Mutations in a minibinder directed at pyridoxamine 5'-phosphate oxidase

The target, pyridoxamine 5'-phosphate oxidase from Alphaproteobacteria, is represented by this sequence: MDETLRREIVDILNRAKDMTLATIREDGYPQATTVSYASSGLHLYFGCADQSQKARNIAHDDRVSVAIALPYETWEQIRGVSLAGRAQRLTAPAEIDQAVRLMLAKFPQLAQYATQGLEGVALYRIVPEVFSVLDYRKGFGHTEFAEARDGTEPDRVEEADLESFPASDPPSWTGTSLR

The starting binder is a helical protein of 66 residues: NDDDEEVEADMRFLMLFFGDDDDDIDAMESFLRKLLERVKKSGDFNPVAIRALEEALERLERRKKQ

The site has a largely hydrophobic region, around the target's Met103, Phe107, Leu110, Tyr113 and Val121, and a polar region that includes Arg25 and the stretch from Gln51 to Arg56. The binder's three helices meet the former, and the acidic loop after its first helix faces the latter. All structures and changes in binding described here come from computation, and none has been checked by experiment. Mutations are always in the binder, and the partners they touch belong to the target.

The first mutant has isoleucine in place of Leu14, serine in place of Asp24 and glutamine in place of Arg38. The original residues respectively rest on Tyr113, hydrogen-bond to the Gln53 backbone and form a salt bridge with Glu119. It is predicted to bind more weakly than the starting design, and has no reliable pose. Losing the charge pair may contribute.

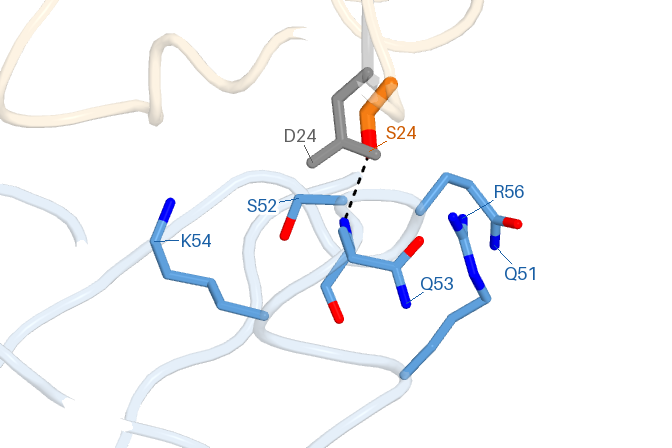
Serine in place of Asp24 near the target's Ser52, Gln53 and Arg56, with the old side chain gray, the new one orange and target residues blue. Dashes in these pictures mark polar contacts in a single prediction; the text goes by what most predictions agree on, which may be fewer bonds.

The next carries tyrosine in place of Gly19, serine in place of Asn46 and leucine in place of Ala49. The glycine grazes Lys54, the asparagine hydrogen-bonds to Gln112, and the alanine lies against Gln112 and Tyr113. Predicted affinity falls, and the placement is uncertain. Either enlarged residue could crowd the interface.

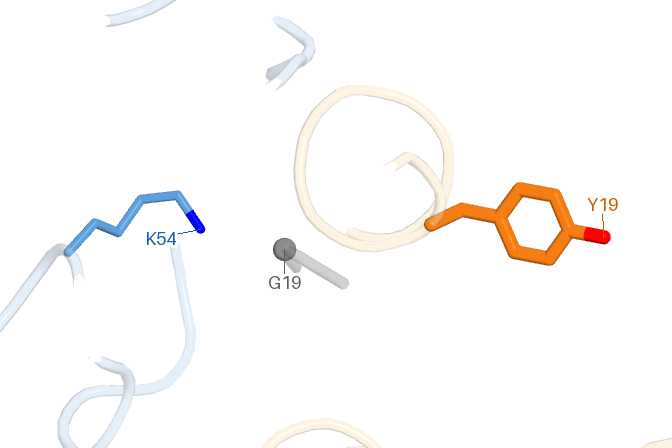
Tyrosine in place of Gly19, overlaid on the earlier pose beside the target's Lys54.

In the second helix, Ala27 and Ser42 only brush Gln51 and Gln116, while Leu35 sits on Tyr113. Putting phenylalanine in place of Ala27, arginine in place of Leu35 and alanine in place of Ser42 is computed to be unfavorable. No dependable complex emerges, perhaps because arginine brings a charge into a hydrophobic contact.

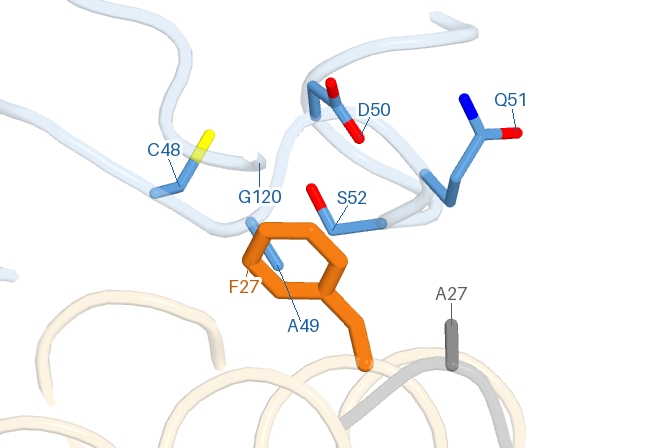
Phenylalanine in place of Ala27, overlaid on the earlier pose near the target's Gln51 and Ser52.

Valine in place of Leu16, which lightly touches Asp18 and the Thr34 to Ser36 strand, is paired with phenylalanine in place of Arg38, the partner of Glu119. The mutant is predicted to bind more weakly, with its position unresolved. Phenylalanine cannot form the salt bridge, and valine favors helices less than leucine does; either could matter.

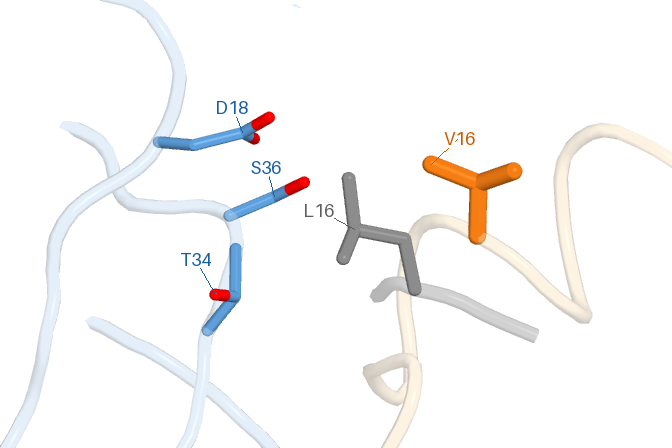
Valine in place of Leu16 beside the target's Asp18, Thr34 and Ser36.

Another mutant has arginine in place of the same Leu16 and glutamate in place of Asp23, which pairs with Arg25. Predicted affinity rises, making this the best design so far. Arg16 lies against Thr34 and forms a salt bridge with Asp18, while Glu23 retains Arg25 and reaches Gln53. The binder's Asp21 and Asp22 gain hydrogen bonds to the target backbone, and Asp24 loses one. The added charge pair is a plausible cause, although the loop also shifts its contacts.

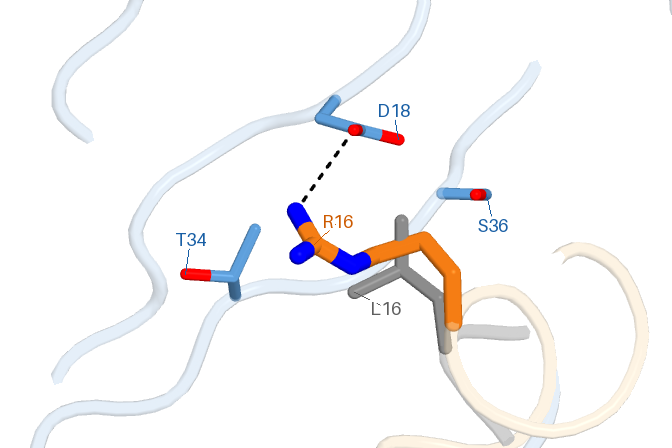
Arginine in place of Leu16 beside the target's Asp18, Thr34 and Ser36.

On this background come tyrosine in place of Arg16, serine in place of Gly19 and valine in place of Glu23. The glycine skims Thr34 and Lys54, and the other two pair with Asp18 and Arg25. The combination is computed to be strongly unfavorable and yields no trustworthy pose. Removing two salt bridges at once probably contributes.

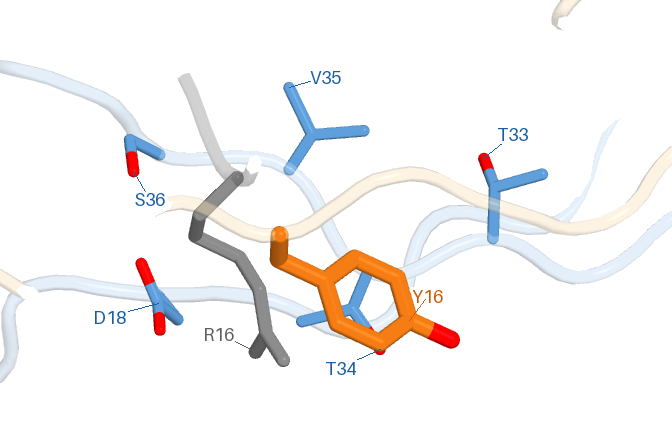
Tyrosine in place of Arg16, overlaid on the earlier pose near the target's Asp18 and Thr34.

Tyrosine in place of Phe18, which has marginal contact with Cys48, Lys54 and Val121, accompanies methionine in place of Glu23, the partner of Arg25. Predicted affinity falls. Tyr18 only grazes Ala49 and Val121, and Met23 settles against Ala49 and Ser52. That packing apparently fails to repay the loss of the salt bridge and of hydrogen bonds from the binder's Asp21 and Asp22.

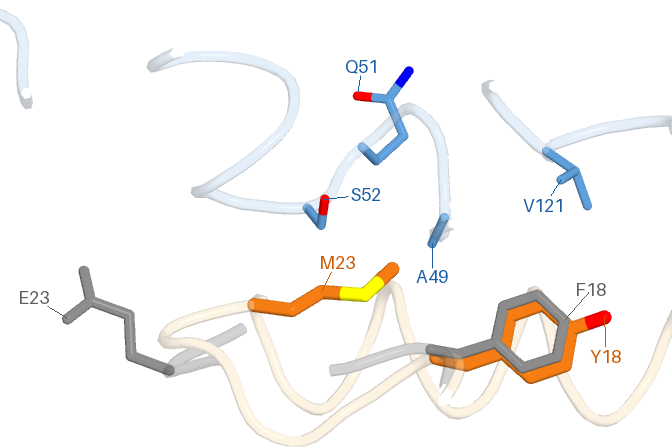
Methionine in place of Glu23 and tyrosine in place of Phe18 near the target's Ala49, Ser52 and Val121, with the old binder overlaid on the new pose.

The following mutant has aspartate in place of Gly19, valine in place of Ala27 and alanine in place of Leu53. The glycine lies at the edge of Thr34 and Lys54, the alanine against Gln51 and the leucine against Tyr113. It is predicted to bind much more weakly and cannot be placed with confidence. Shortening the leucine may leave Tyr113 less covered, and aspartate may restrict the loop.

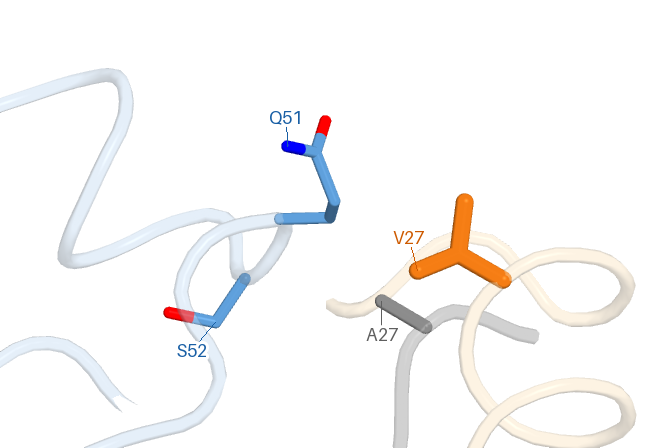
Valine in place of Ala27 beside the target's Gln51 and Ser52.

Next come asparagine in place of Asp10, glutamate in place of Asp22 and glutamine in place of Asp24. These aspartates respectively hydrogen-bond to Gln112, engage Ser52 through Lys54, and pair with Arg56. The mutant is predicted to bind more tightly and becomes the best design so far. Asn10 hydrogen-bonds to Tyr113, Glu22 keeps the Lys54 salt bridge, and Gln24 lies across Ser52, Gln53 and Arg56, bonding to Gln53. The binder's Glu23 gains a hydrogen bond to Gln31, while Arg38 loses one to the Glu119 backbone. Longer polar side chains may fit this surface better, even without the Arg56 charge pair.

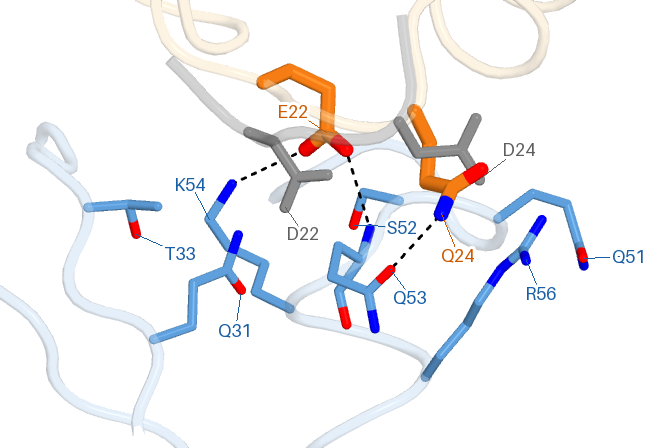
Glutamate in place of Asp22 and glutamine in place of Asp24 near the target's Ser52, Gln53, Lys54 and Arg56.

The binder's Phe17 nestles among Ser36, Met103, Phe107 and Leu110, Leu35 touches Tyr113 and Gln116, and Lys41 has no lasting partner. With isoleucine in place of Phe17, methionine in place of Leu35 and alanine in place of Lys41, predicted affinity falls sharply. The pose is unreliable, so contacts cannot show which mutation is responsible.

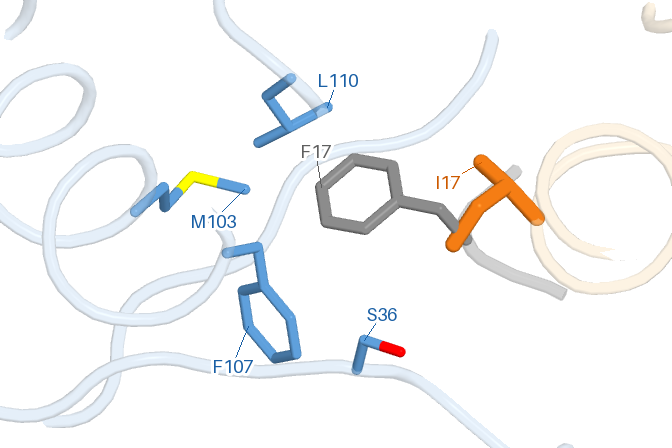
Isoleucine in place of Phe17, overlaid on the earlier pose near the target's Met103, Phe107 and Leu110.

Glutamate in place of Met15, isoleucine in place of Asp20 and isoleucine in place of Glu29 all alter residues without steady target contact. The set is computed to be strongly favorable and gives the best design so far. The new residues also stay clear of the target. Elsewhere, the binder's Arg16 and Phe18 gain backbone-to-backbone hydrogen bonds with Ser36 and Ala49, and Phe13 reaches Tyr113, while Phe17 leaves Phe107 and Asp21 leaves Thr33 and Thr34. The effect is presumably indirect, perhaps through the conformation of the first helix and its loop.

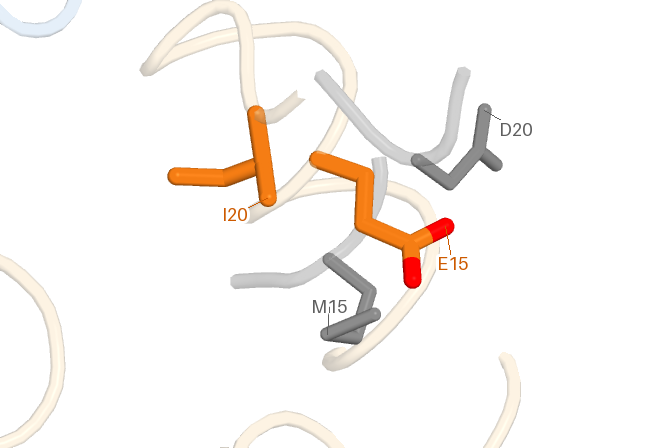
Glutamate in place of Met15 and isoleucine in place of Asp20, with no target residue close enough to draw.

The next mutant has serine in place of Leu14, asparagine in place of Asp21 and proline in place of Glu23. The leucine covers Tyr113, the aspartate bonds to the Gln53 backbone, and the glutamate engages Arg25, Gln31 and Gln53. It is predicted to bind far more weakly, without a credible pose. Lost hydrophobic contact, lost charge and a constrained loop are all possible causes.

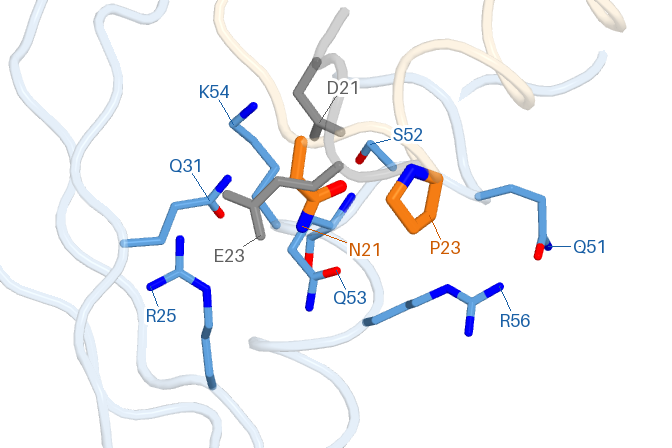
Asparagine in place of Asp21 and proline in place of Glu23, overlaid on the earlier pose near the target's Arg25, Gln31 and Gln53.

Leucine in place of Phe13, which spans Phe107, Gln109, Leu110 and Tyr113, comes with valine in place of Ala27, beside Gln51, and phenylalanine in place of Leu35, on Tyr113. Predicted affinity drops steeply and the arrangement is uncertain. All three remain hydrophobic, which suggests that shape matters as well.

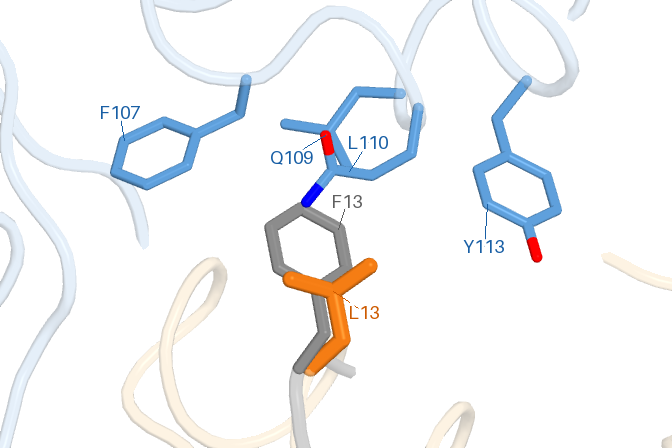
Leucine in place of Phe13 near the target's Phe107, Gln109, Leu110 and Tyr113.

The binder's Leu14 still rests on Tyr113, the Gly19 backbone now bonds to Lys54, and Asp21 holds Gln53. Phenylalanine in place of Leu14, alanine in place of Gly19 and lysine in place of Asp21 are together computed to be highly unfavorable. No convincing pose is found. The lysine may be repelled by the target's basic residues, and the loop may need glycine's backbone freedom.

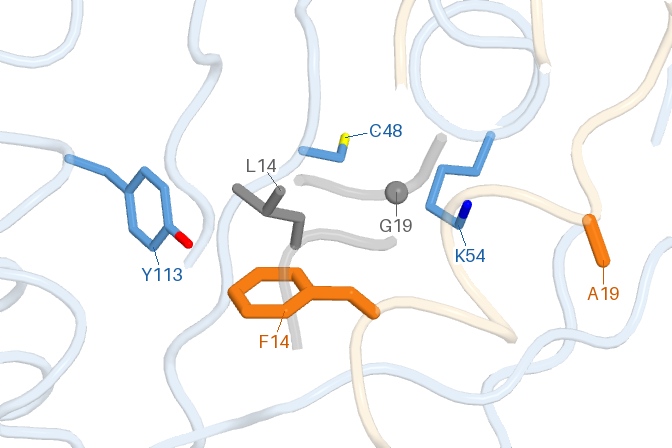
Phenylalanine in place of Leu14 and alanine in place of Gly19, overlaid on the earlier pose near the target's Cys48, Lys54 and Tyr113.

Another mutant combines tyrosine in place of Phe18, histidine in place of Glu23 and tryptophan in place of Gln24. The phenylalanine contacts Ala49, Tyr113, Leu118 and Val121, the glutamate pairs with Arg25, and the glutamine bonds to Gln53 and Arg56. It is predicted to bind much more weakly, and its placement is doubtful. The rings may disrupt the loop's polar network, and the added hydroxyl may suit its hydrophobic surroundings poorly.

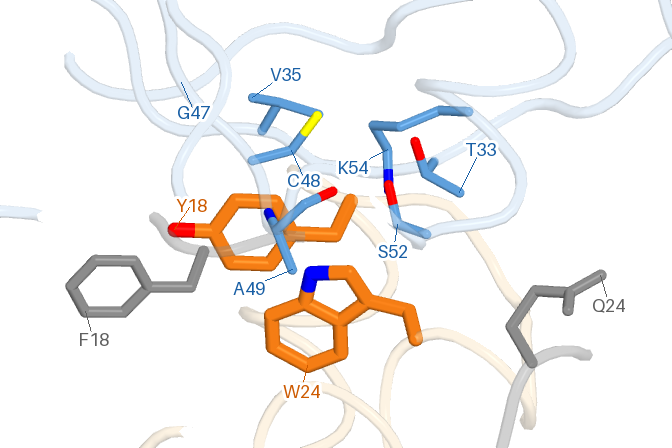
Tyrosine in place of Phe18 and tryptophan in place of Gln24, overlaid on the earlier pose near the target's Ala49, Ser52 and Lys54.

Isoleucine in place of Phe17, which now touches Ser36, Met103 and Leu110, recurs with valine in place of Met11 and leucine in place of Ala56, neither in steady target contact. Predicted affinity rises, and this becomes the best design so far. Ile17 fits against Met103, Phe107 and Leu110, while Val11 and Leu56 remain off the interface. The binder's Phe18 exchanges Leu118 for Leu110, and Asp21 gains Gln31 and Ser52. Isoleucine can evidently be accommodated, so the earlier loss probably reflects its companion mutations or the different background.

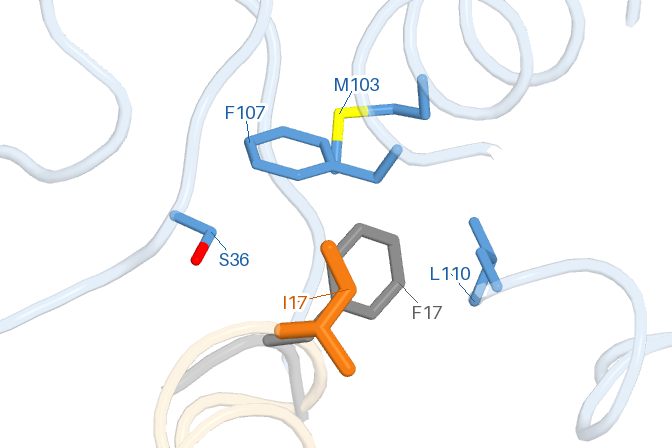
Isoleucine in place of Phe17 near the target's Met103, Phe107 and Leu110.

Tyrosine in place of Glu23, leucine in place of Gln24 and glycine in place of Arg38 alter the partners of Arg25 and Gln31, of Gln53 and Arg56, and of Gln116 and Glu119, respectively. The result is computed to be unfavorable. Tyr23 lies on Arg25 and Gln53, Leu24 keeps its neighbors without hydrogen bonds, and the Gly38 backbone bonds to Thr115. Both salt bridges disappear, suggesting that packing substitutes poorly for these polar interactions.

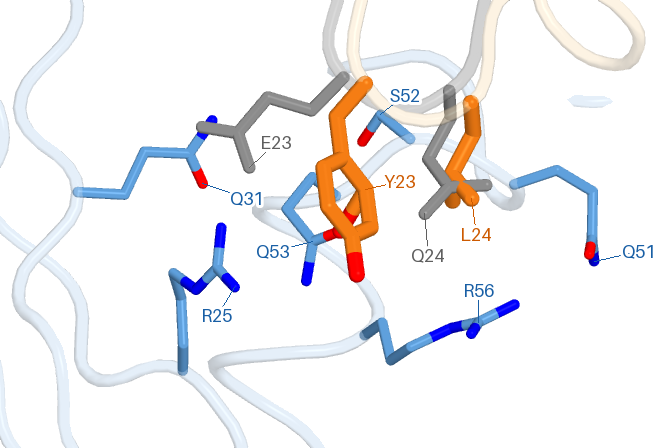
Leucine in place of Gln24 and tyrosine in place of Glu23 near the target's Arg25, Gln53 and Arg56.

A further mutant has tyrosine in place of Phe13, glutamate in place of Gly19 and tyrosine in place of Glu23. The originals respectively cover the patch around Leu110, bond to Lys54 through the backbone and pair with Arg25. Predicted affinity falls greatly, with no secure pose. Burying a hydroxyl, restricting the loop and losing a salt bridge could each contribute.

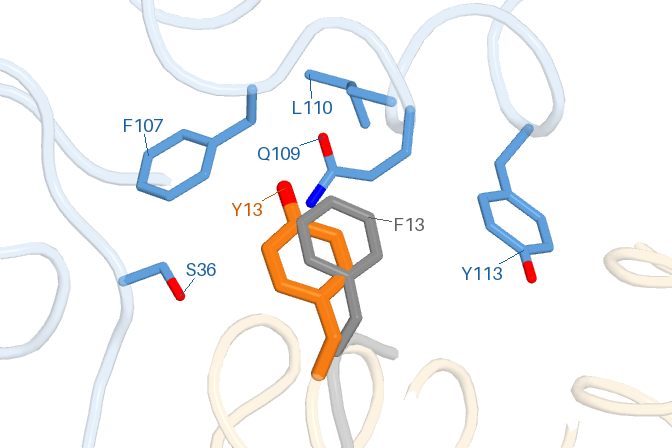
Tyrosine in place of Phe13, overlaid on the earlier pose near the target's Phe107, Leu110 and Tyr113.

The best design overall is the mutant that adds Val11, Ile17 and Leu56 to the previously retained Asn10, Glu15, Arg16, Ile20, Glu22, Glu23, Gln24 and Ile29. It has a confidently modelled interface and is predicted to bind much more tightly than the starting design.

Its sequence is: NDDDEEVEANVRFLERIFGIDEEQIDAMISFLRKLLERVKKSGDFNPVAIRALEELLERLERRKKQ

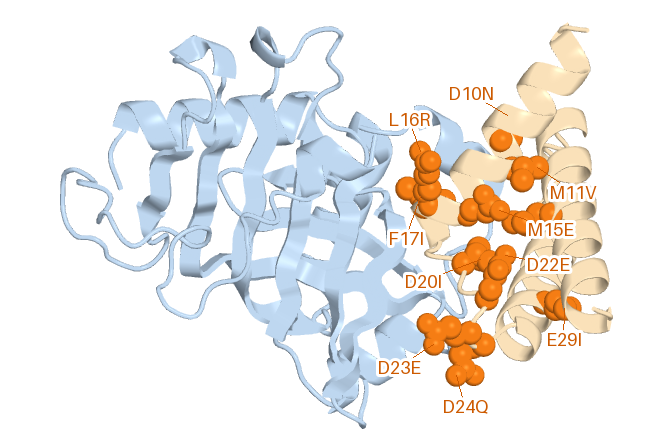
The final complex, with the target pale blue, the binder pale orange and side chains that differ from the start as orange spheres.

The predictions favor close hydrophobic coverage of the target's Met103, Phe107, Leu110, Tyr113 and Val121, supplied by the binder's Phe13, Leu14, Ile17, Phe18, Phe31 and Leu53. Around this core they favor complementary charges: arginine at binder positions 16 and 38 for the target's Asp18 and Glu119, and acidic residues at 21 and 23 for its Lys54 and Arg25. Amides at binder positions 10, 24 and 46 provide hydrogen bonds, and residues outside the interface can matter indirectly.

The predictions disfavor mutants that replace the binder's Gly19, Leu14 or Leu35, add a hydroxyl to Phe13 or Phe18, enlarge Ala27, or remove the charge at position 23 or 38. Because every mutant combines several mutations, these preferences describe recurring patterns and do not establish the effect of any single residue.